User: The target is a GyrI-like domain-containing protein from Pseudomonadota.

Target sequence: MEVVEQGGMTVAGVLVQAPWQRLWDEVPKAWQQVFQRAPELQALQQGPFMDVSLGLVDSAYLQLVGVRLREGAAVPRGFTAVHIPAQKLLRHRHVGPAAGIADSFGAMYAWARRHGVALGDFKLDFGYLPSGDETEHELLAGLLPEVAWRSAHAG

Starting nanobody, numbered sequentially: QVQLQESGGGLVQAGGSLRLSCAASGNTGSIGTMGWYRQAPGKEREFVASITSGGSTKYADSVKGRFTISRDNAKNTVYLQMNSLKPEDTAVYYCAVTAYSRYSPSYGREYWGQGTQVTVSS

Predicted starting complex, target first:
């Protein structure tokens, strides 16, 4: 567990906006679209595939699944892009199966409470592979006050 | 889909013990946190205990020191050992689990059992 300064980034992918109960059904469909385009994204991406929890808007959760774009890369046609400003994040390396990731985020929030660090709803989860063979993830949670993300130009 | 089957409830005298079990079956490949909740007549359902896949436990204050949660990951089964039972523990006890897909690790789906009655007589 460590608080880090993360520079700004642009994330491009498929956006899901849905109530919590529907995320189970909708996010896998979004990943299918992203992974179908994985060969194209290889030249554009910085690091592994990722999931961004952008927060709650009108009782719906916003999840963006895709890639961090390299500086100067164009947004792929049909993808949604957002800019995430530079900010402090709590970072944790998750090793193990996907079923443990929610527990790892829980441990991050518990650690933050013990150390007087206030976390919001913004989250990053890096480490997805098209093959499905990933064994670890880099998890990050945003400190309060939340830093606003914004739409970036669509490609 | 995940199906949950509770067992081990029943009638017991105050000061006695019961052990509840809950087995998860079906598409169980990504079971995360497992837990127990209870609902007494005329009251809201309340948290009793939970255990993560890594074995970390959490208890309601009203049961600390008397109840012990454990799990067997190979069997996808969670247990609640209830000692020093009190009439106030009388309730329907529900097993709950959160299942995750590889692509939905932070927003898993919650499944609930049908409940098992625990009655503690004075």
């Amino acid at each position: 567990m460590e608080v880090v300064e993360q520079g700004g980034m642009t994330v491009a992918g498929v956006l899901v906006q849905a109530p919590w109960q529907r995320l189970w059904d909708e996010v896998p469909k979004a990943w299918q679209q992203v992974f179908q385009r994985a060969p194209e994204l290889q030249a554009l991406q910085q690091g592994p595939f990722m999931d961004v929890s952008l927060g709650l808007v009108d009782s719906a959760y916003l999840q963006l699944v895709g890639v961090r774009l390299r500086e100067g890369a164009a947004v792929p046609r049909g993808f949604t892009a957002v800019h995430i400003p530079a900010q402090k994040l709590l970072r944790h390396r998750h090793v193990g199966p996907a079923a443990g990731i929610a527990d790892s985020f829980g441990a991050m929030y518990a650690w933050a409470r013990r150390h007087g660090v206030a976390l919001g709803d913004f989250k990053l989860d890096f480490g997805y592979l098209p093959s499905g063979d990933e064994t670890e993830h880099e998890l990050l949670a945003g400190l309060l006050p939340e830093v606003a993300w914004r739409s970036a130009h669509a490609g | 889909q995940v199906q949950l089957q509770e067992s081990g409830g029943g009638l017991v005298q105050a000061g006695g013990s019961l052990r509840l079990s809950c087995a998860a079956s079906g598409n169980t490949g990504s079971i995360g946190t497992m837990g127990w909740y209870r609902q007494a007549p005329g009251k809201e359902r309340e948290f009793v205990a939970s255990i993560t896949s890594g074995g970390s436990t959490k208890y309601a204050d009203s049961v600390k020191g008397r109840f012990t949660i454990s799990r067997d990951n190979a069997k996808n089964t969670v247990y609640l050992q209830m000692n020093s039972l009190k009439p106030e523990d009388t309730a329907v006890y529900y097993c709950a689990v959160t299942a995750y897909s590889r692509y939905s690790p932070s927003y898993g789906r919650e499944y609930w059992g049908q409940g098992t009655q625990v009655t503690v007589s004075s």

Advisor: All structures and binding effects here are model predictions, not experimental findings.

User: What happens if the nanobody changes threonine 52 to asparagine in CDR2, with tyrosine 103 to glutamate and serine 104 to arginine in CDR3?

Advisor: The predicted effect is negative. Neither the starting design nor this mutant is placed reliably on the target, so contacts cannot explain why. The starting design remains the current lead.

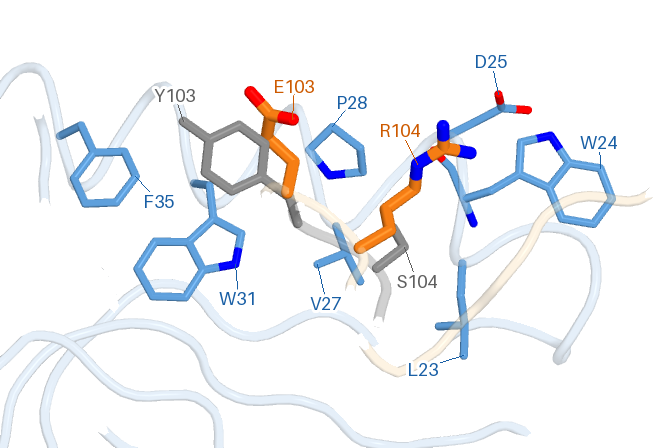
Tyrosine 103 to glutamate and serine 104 to arginine near target Trp24, Pro28 and Trp31, with old side chains gray, new ones orange and target residues blue. Dashes in these pictures mark polar contacts in a single prediction; only those that persist from model to model count as bonds in the text.

User: What about tyrosine 107 to arginine, in CDR3?

Advisor: This is expected to be a weaker binder. It trades an aromatic ring for a positive charge, but with its placement still uncertain, no particular contact can be blamed.

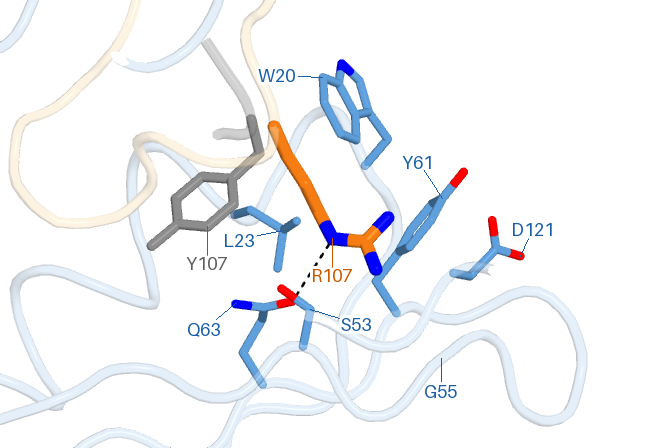
Tyrosine 107 to arginine, with target Trp20, Leu23 and Gln63.

User: And tyrosine 103 to lysine?

Advisor: The substitution is predicted to weaken binding, again without a trustworthy arrangement to interpret. The current lead is unchanged.

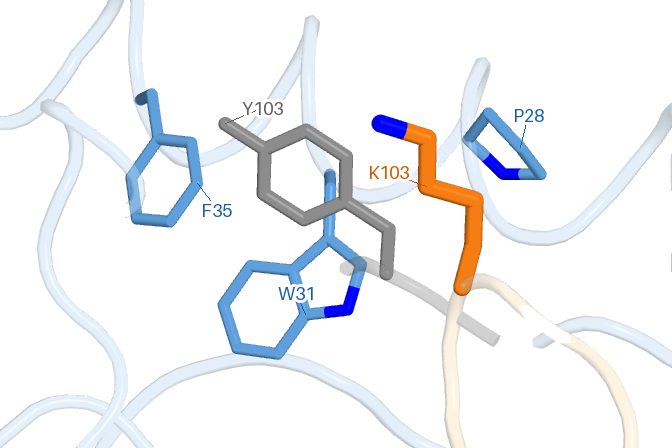
Tyrosine 103 to lysine, with target Pro28, Trp31 and Phe35.

User: What does serine 53 to leucine do in CDR2?

Advisor: The modelled interface improves, and the nanobody now has a well-defined position. Leu53 rests against target Pro97 and Ala99, while its backbone hydrogen-bonds to target Asp103. A larger hydrophobic side chain probably covers this nonpolar patch better than serine can. This mutant becomes the current lead.

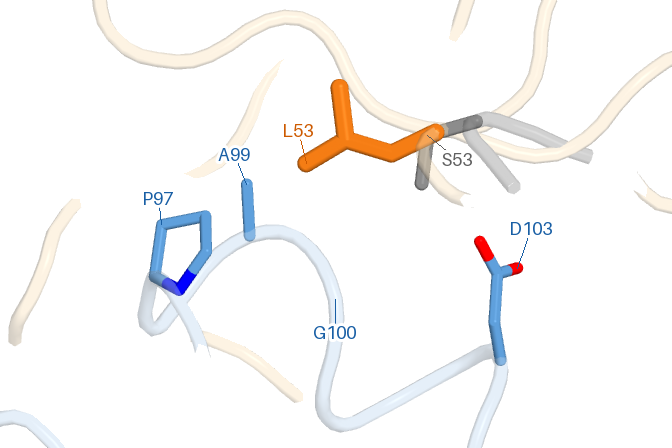
Serine 53 to leucine, with target Pro97, Ala99 and Asp103.

User: How do tyrosine 103 to histidine, proline 105 to alanine and tyrosine 107 to leucine fare together?

Advisor: The modelled interaction gets much weaker, and the defined placement is lost. In the current lead, Tyr103 lies against target Pro28, Trp31 and Phe35, and Pro105 against target Ala98, Ile101 and Tyr128. Tyr107 meets target Trp20 and Leu23 and hydrogen-bonds to Gln63. Three largely hydrophobic contact sites change at once, so the damage cannot be assigned to one.

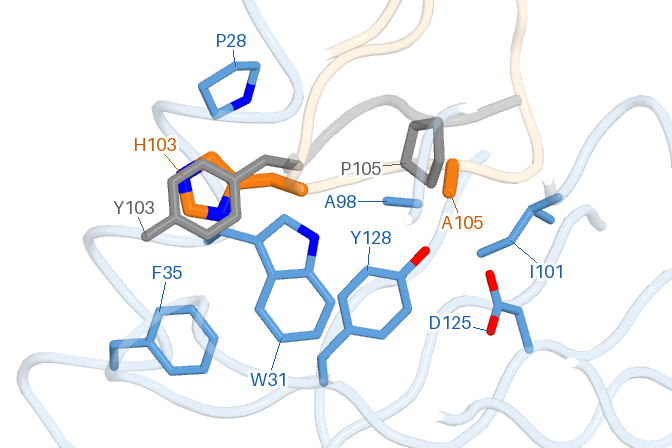
Tyrosine 103 to histidine and proline 105 to alanine, with target Trp31, Phe35, Ile101 and Tyr128.

User: What about glycine 108 to phenylalanine, in CDR3?

Advisor: The predicted effect is strongly negative. Gly108 only grazes target Trp20 and Trp24, and with phenylalanine there the model cannot position the nanobody reliably. The loop may need glycine's small size or backbone flexibility.

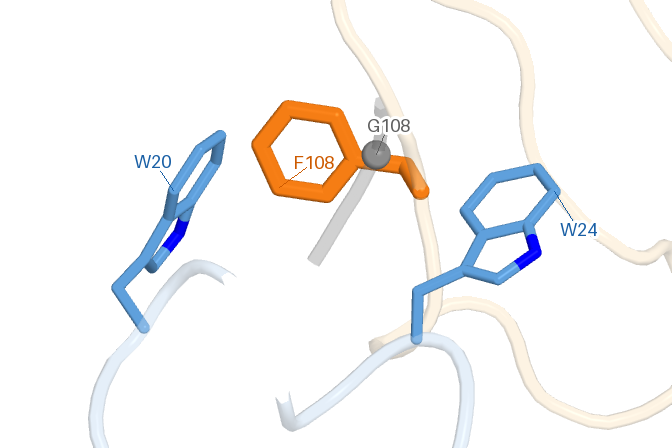
Glycine 108 to phenylalanine, overlaid on the earlier design's pose, with target Trp20 and Trp24.

User: And tyrosine 103 to valine?

Advisor: Expect a far weaker binder, with no dependable placement. Tyr103 spreads across target Pro28, Trp31 and Phe35, and its backbone hydrogen-bonds to Trp31. Valine is hydrophobic but short, so this surface probably needs a large aromatic side chain. That fits the earlier setbacks with lysine, and with glutamate and histidine in combinations.

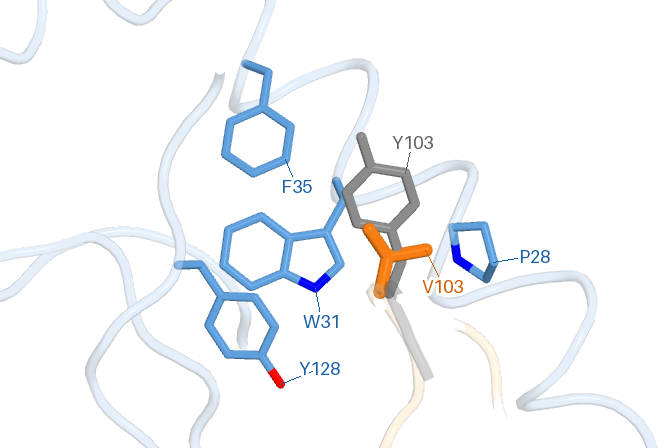
Tyrosine 103 to valine, with target Pro28, Trp31, Phe35 and Tyr128.

User: What comes of serine 106 to arginine, in CDR3?

Advisor: It is predicted to strengthen binding. Serine only brushes target Phe105, whereas arginine lies along target Phe105 and Lys123, hydrogen-bonds to target Ser53 and forms a salt bridge with target Asp51. Its length apparently lets it reach polar partners that serine cannot. Elsewhere, nanobody Ser104 gains contact with target Val27, and nanobody Ser30 leaves target Ala99. This is now the current lead.

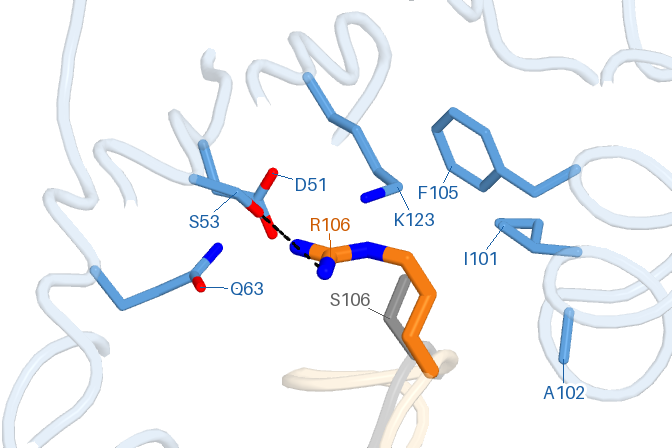
Serine 106 to arginine, with target Asp51, Ser53, Phe105 and Lys123.

User: How about isoleucine 31 to glutamine, in CDR1?

Advisor: The modelled interface deteriorates. Both residues make only glancing contact with target Ala99, so the contacts do not explain the loss.

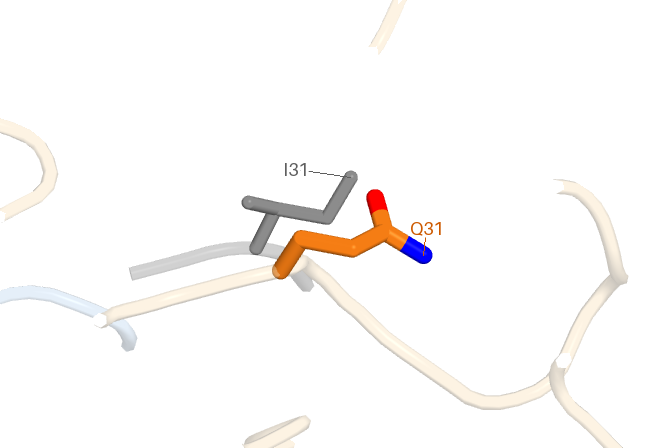
Isoleucine 31 to glutamine, with no target residue close enough to draw.

User: What if CDR3 changes serine 101 to isoleucine?

Advisor: Predicted binding weakens sharply, and the nanobody's position becomes uncertain. Ser101 sits against target Trp24. Although isoleucine might seem a good partner for tryptophan, its branched bulk may not fit here.

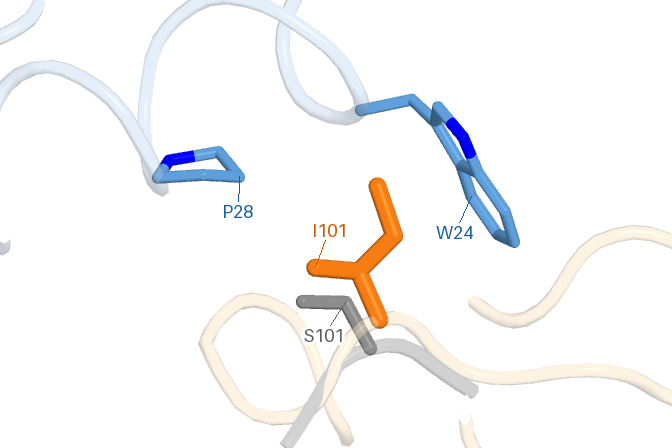
Serine 101 to isoleucine, with target Trp24 and Pro28.

User: And arginine 109 to tyrosine, in the same loop?

Advisor: The modelled interaction gets weaker. Both side chains lean on target Trp24, so tyrosine adds no new partner. Arginine's positive charge may better suit that ring and the neighbouring target Asp25.

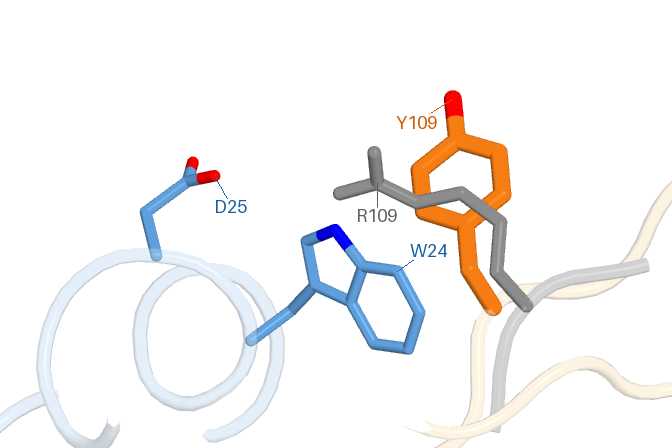
Arginine 109 to tyrosine, with target Trp24 and Asp25.

User: What about combining glycine 29 to tyrosine in CDR1, glycine 55 to glutamate in CDR2 and arginine 106 to serine?

Advisor: The predicted effect is negative. Tyr29 reaches target Trp24, where glycine only skimmed target Ala99, and position 55 has no consistent contact either way. Ser106 gives up arginine's salt bridge and hydrogen bond. Nanobody Tyr107 picks up a hydrogen bond to target Asp51, but nanobody Thr52 and Ser101 lose target Asp103 and Trp24, respectively. Removing Arg106 is a plausible cause, given its earlier benefit, though this mutant does not isolate it.

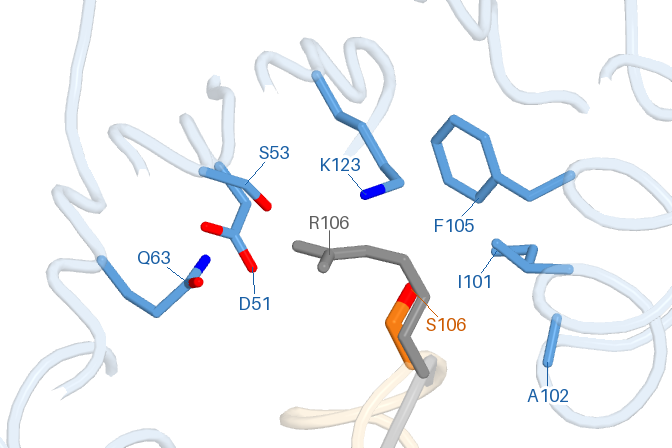
Arginine 106 to serine, with target Asp51, Ser53, Phe105 and Lys123.

User: How does tyrosine 107 to valine fare?

Advisor: The modelled interface improves. Valine gives up the hydrogen bond to target Gln63, but keeps target Trp20 and Leu23 and adds Trp24. Nanobody Arg106 also gains target Trp20, and nanobody Arg102 gains target Ala98. A compact hydrophobic residue may let the loop settle more snugly. Arginine here is long and charged, and leucine appears only alongside other substitutions, so neither contradicts that reading. This mutant takes over as the current lead.

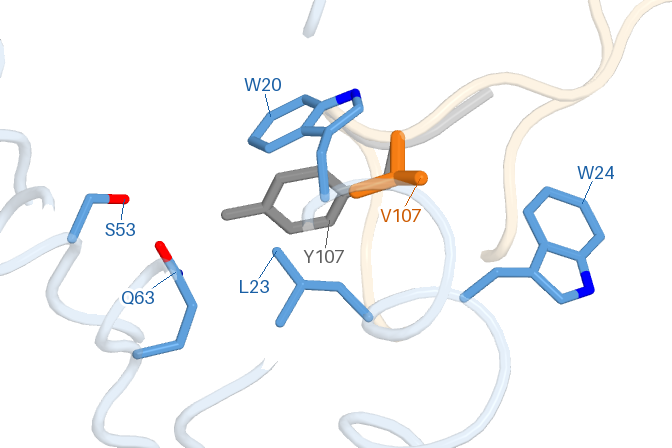
Tyrosine 107 to valine, with target Trp20, Leu23, Trp24 and Gln63.

User: And serine 56 to isoleucine, in CDR2?

Advisor: The predicted effect is essentially neutral. Neither residue makes lasting contact with the target, so the current lead stays.

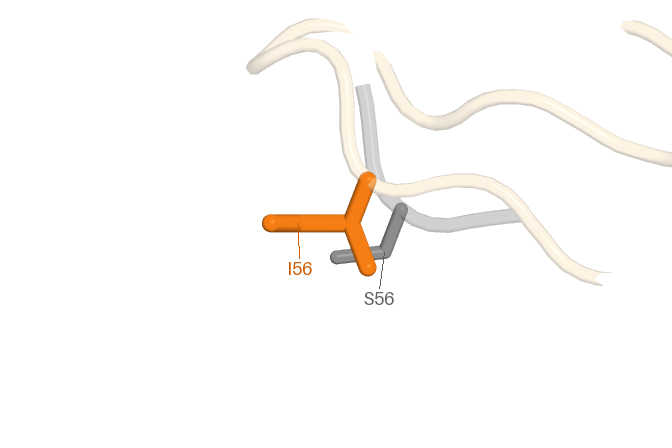
Serine 56 to isoleucine, with no target residue close enough to draw.

User: What does glycine 108 to asparagine do?

Advisor: It is predicted to weaken binding. Like glycine, asparagine only grazes target Gln21 and Trp24. Nanobody Ser30 gains a hydrogen bond to the backbone of target Ala99, but nanobody Thr52 and Arg102 lose target Asp103 and Ala98, respectively. Together with the phenylalanine result, this suggests that a side chain here disturbs how the loop sits.

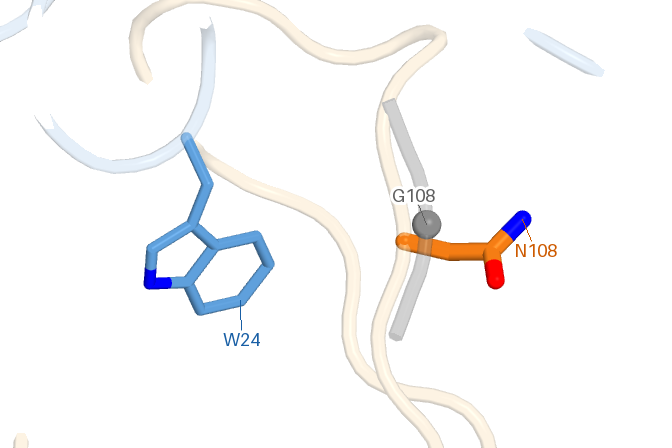
Glycine 108 to asparagine, with target Trp24.

User: What about glycine 29 to arginine, serine 56 to isoleucine and serine 104 to alanine together?

Advisor: This mutant is expected to be a stronger binder and becomes the current lead. Arg29, like glycine, just skims target Ala99, and Ile56 still has no steady partner. Ala104 keeps serine's contact with target Val27, while nanobody Pro105 gains contact with target Tyr128. Dropping a hydroxyl beside nonpolar valine could help, but no substitution can be credited individually, and Ile56 alone makes little difference.

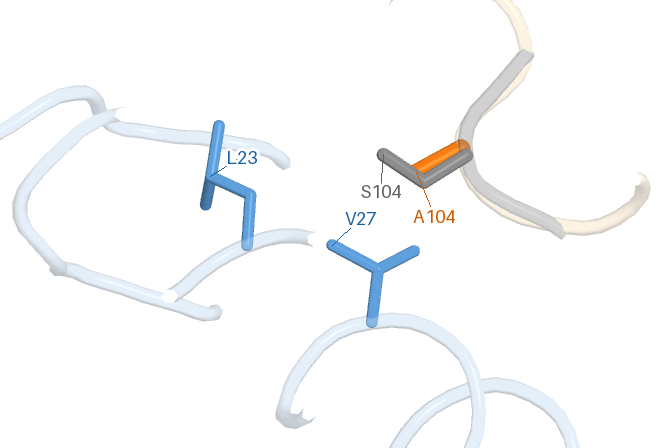
Serine 104 to alanine, with target Leu23 and Val27.

User: Which design is best overall?

Advisor: That last mutant, which is predicted to bind far more strongly than the starting nanobody. It carries Arg29, Leu53, Ile56, Ala104, Arg106 and Val107.

Final sequence: QVQLQESGGGLVQAGGSLRLSCAASGNTRSIGTMGWYRQAPGKEREFVASITLGGITKYADSVKGRFTISRDNAKNTVYLQMNSLKPEDTAVYYCAVTAYSRYAPRVGREYWGQGTQVTVSS

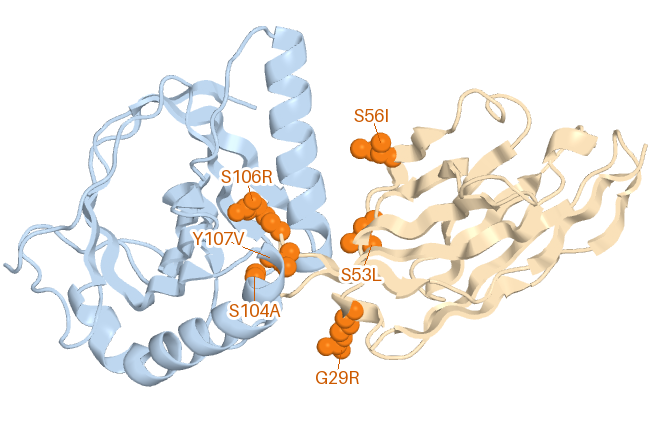
The final complex, with the target pale blue, the nanobody pale orange and side chains that differ from the start as orange spheres.

User: What does this target want from a binder?

Advisor: The predictions favor a CDR3 that fits closely against a largely hydrophobic surface. They favor a large aromatic residue, Tyr103, against target Pro28, Trp31 and Phe35, and compact, nonpolar Val107 against target Trp20, Leu23 and Trp24. Ala104 on target Val27 and Pro105 on target Ile101 and Tyr128 extend that fit, though neither is tested alone.

Long, positively charged side chains suit two positions. Arg109 lies against target Trp24 and forms a salt bridge with Asp25. In the final model, Arg106 contacts target Trp20 and Phe105 and hydrogen-bonds to target Ser53 and Gln63, although it no longer pairs with Asp51 and sits near the like charge of Lys123.

Outside CDR3, the predictions favor hydrophobic Leu53 over target Pro97 and Ala99, with nanobody Thr33 hydrogen-bonding to target Asp103 nearby. They argue against small or charged replacements for nanobody Tyr103, added bulk at Ser101 or Gly108, and glutamine in place of Ile31.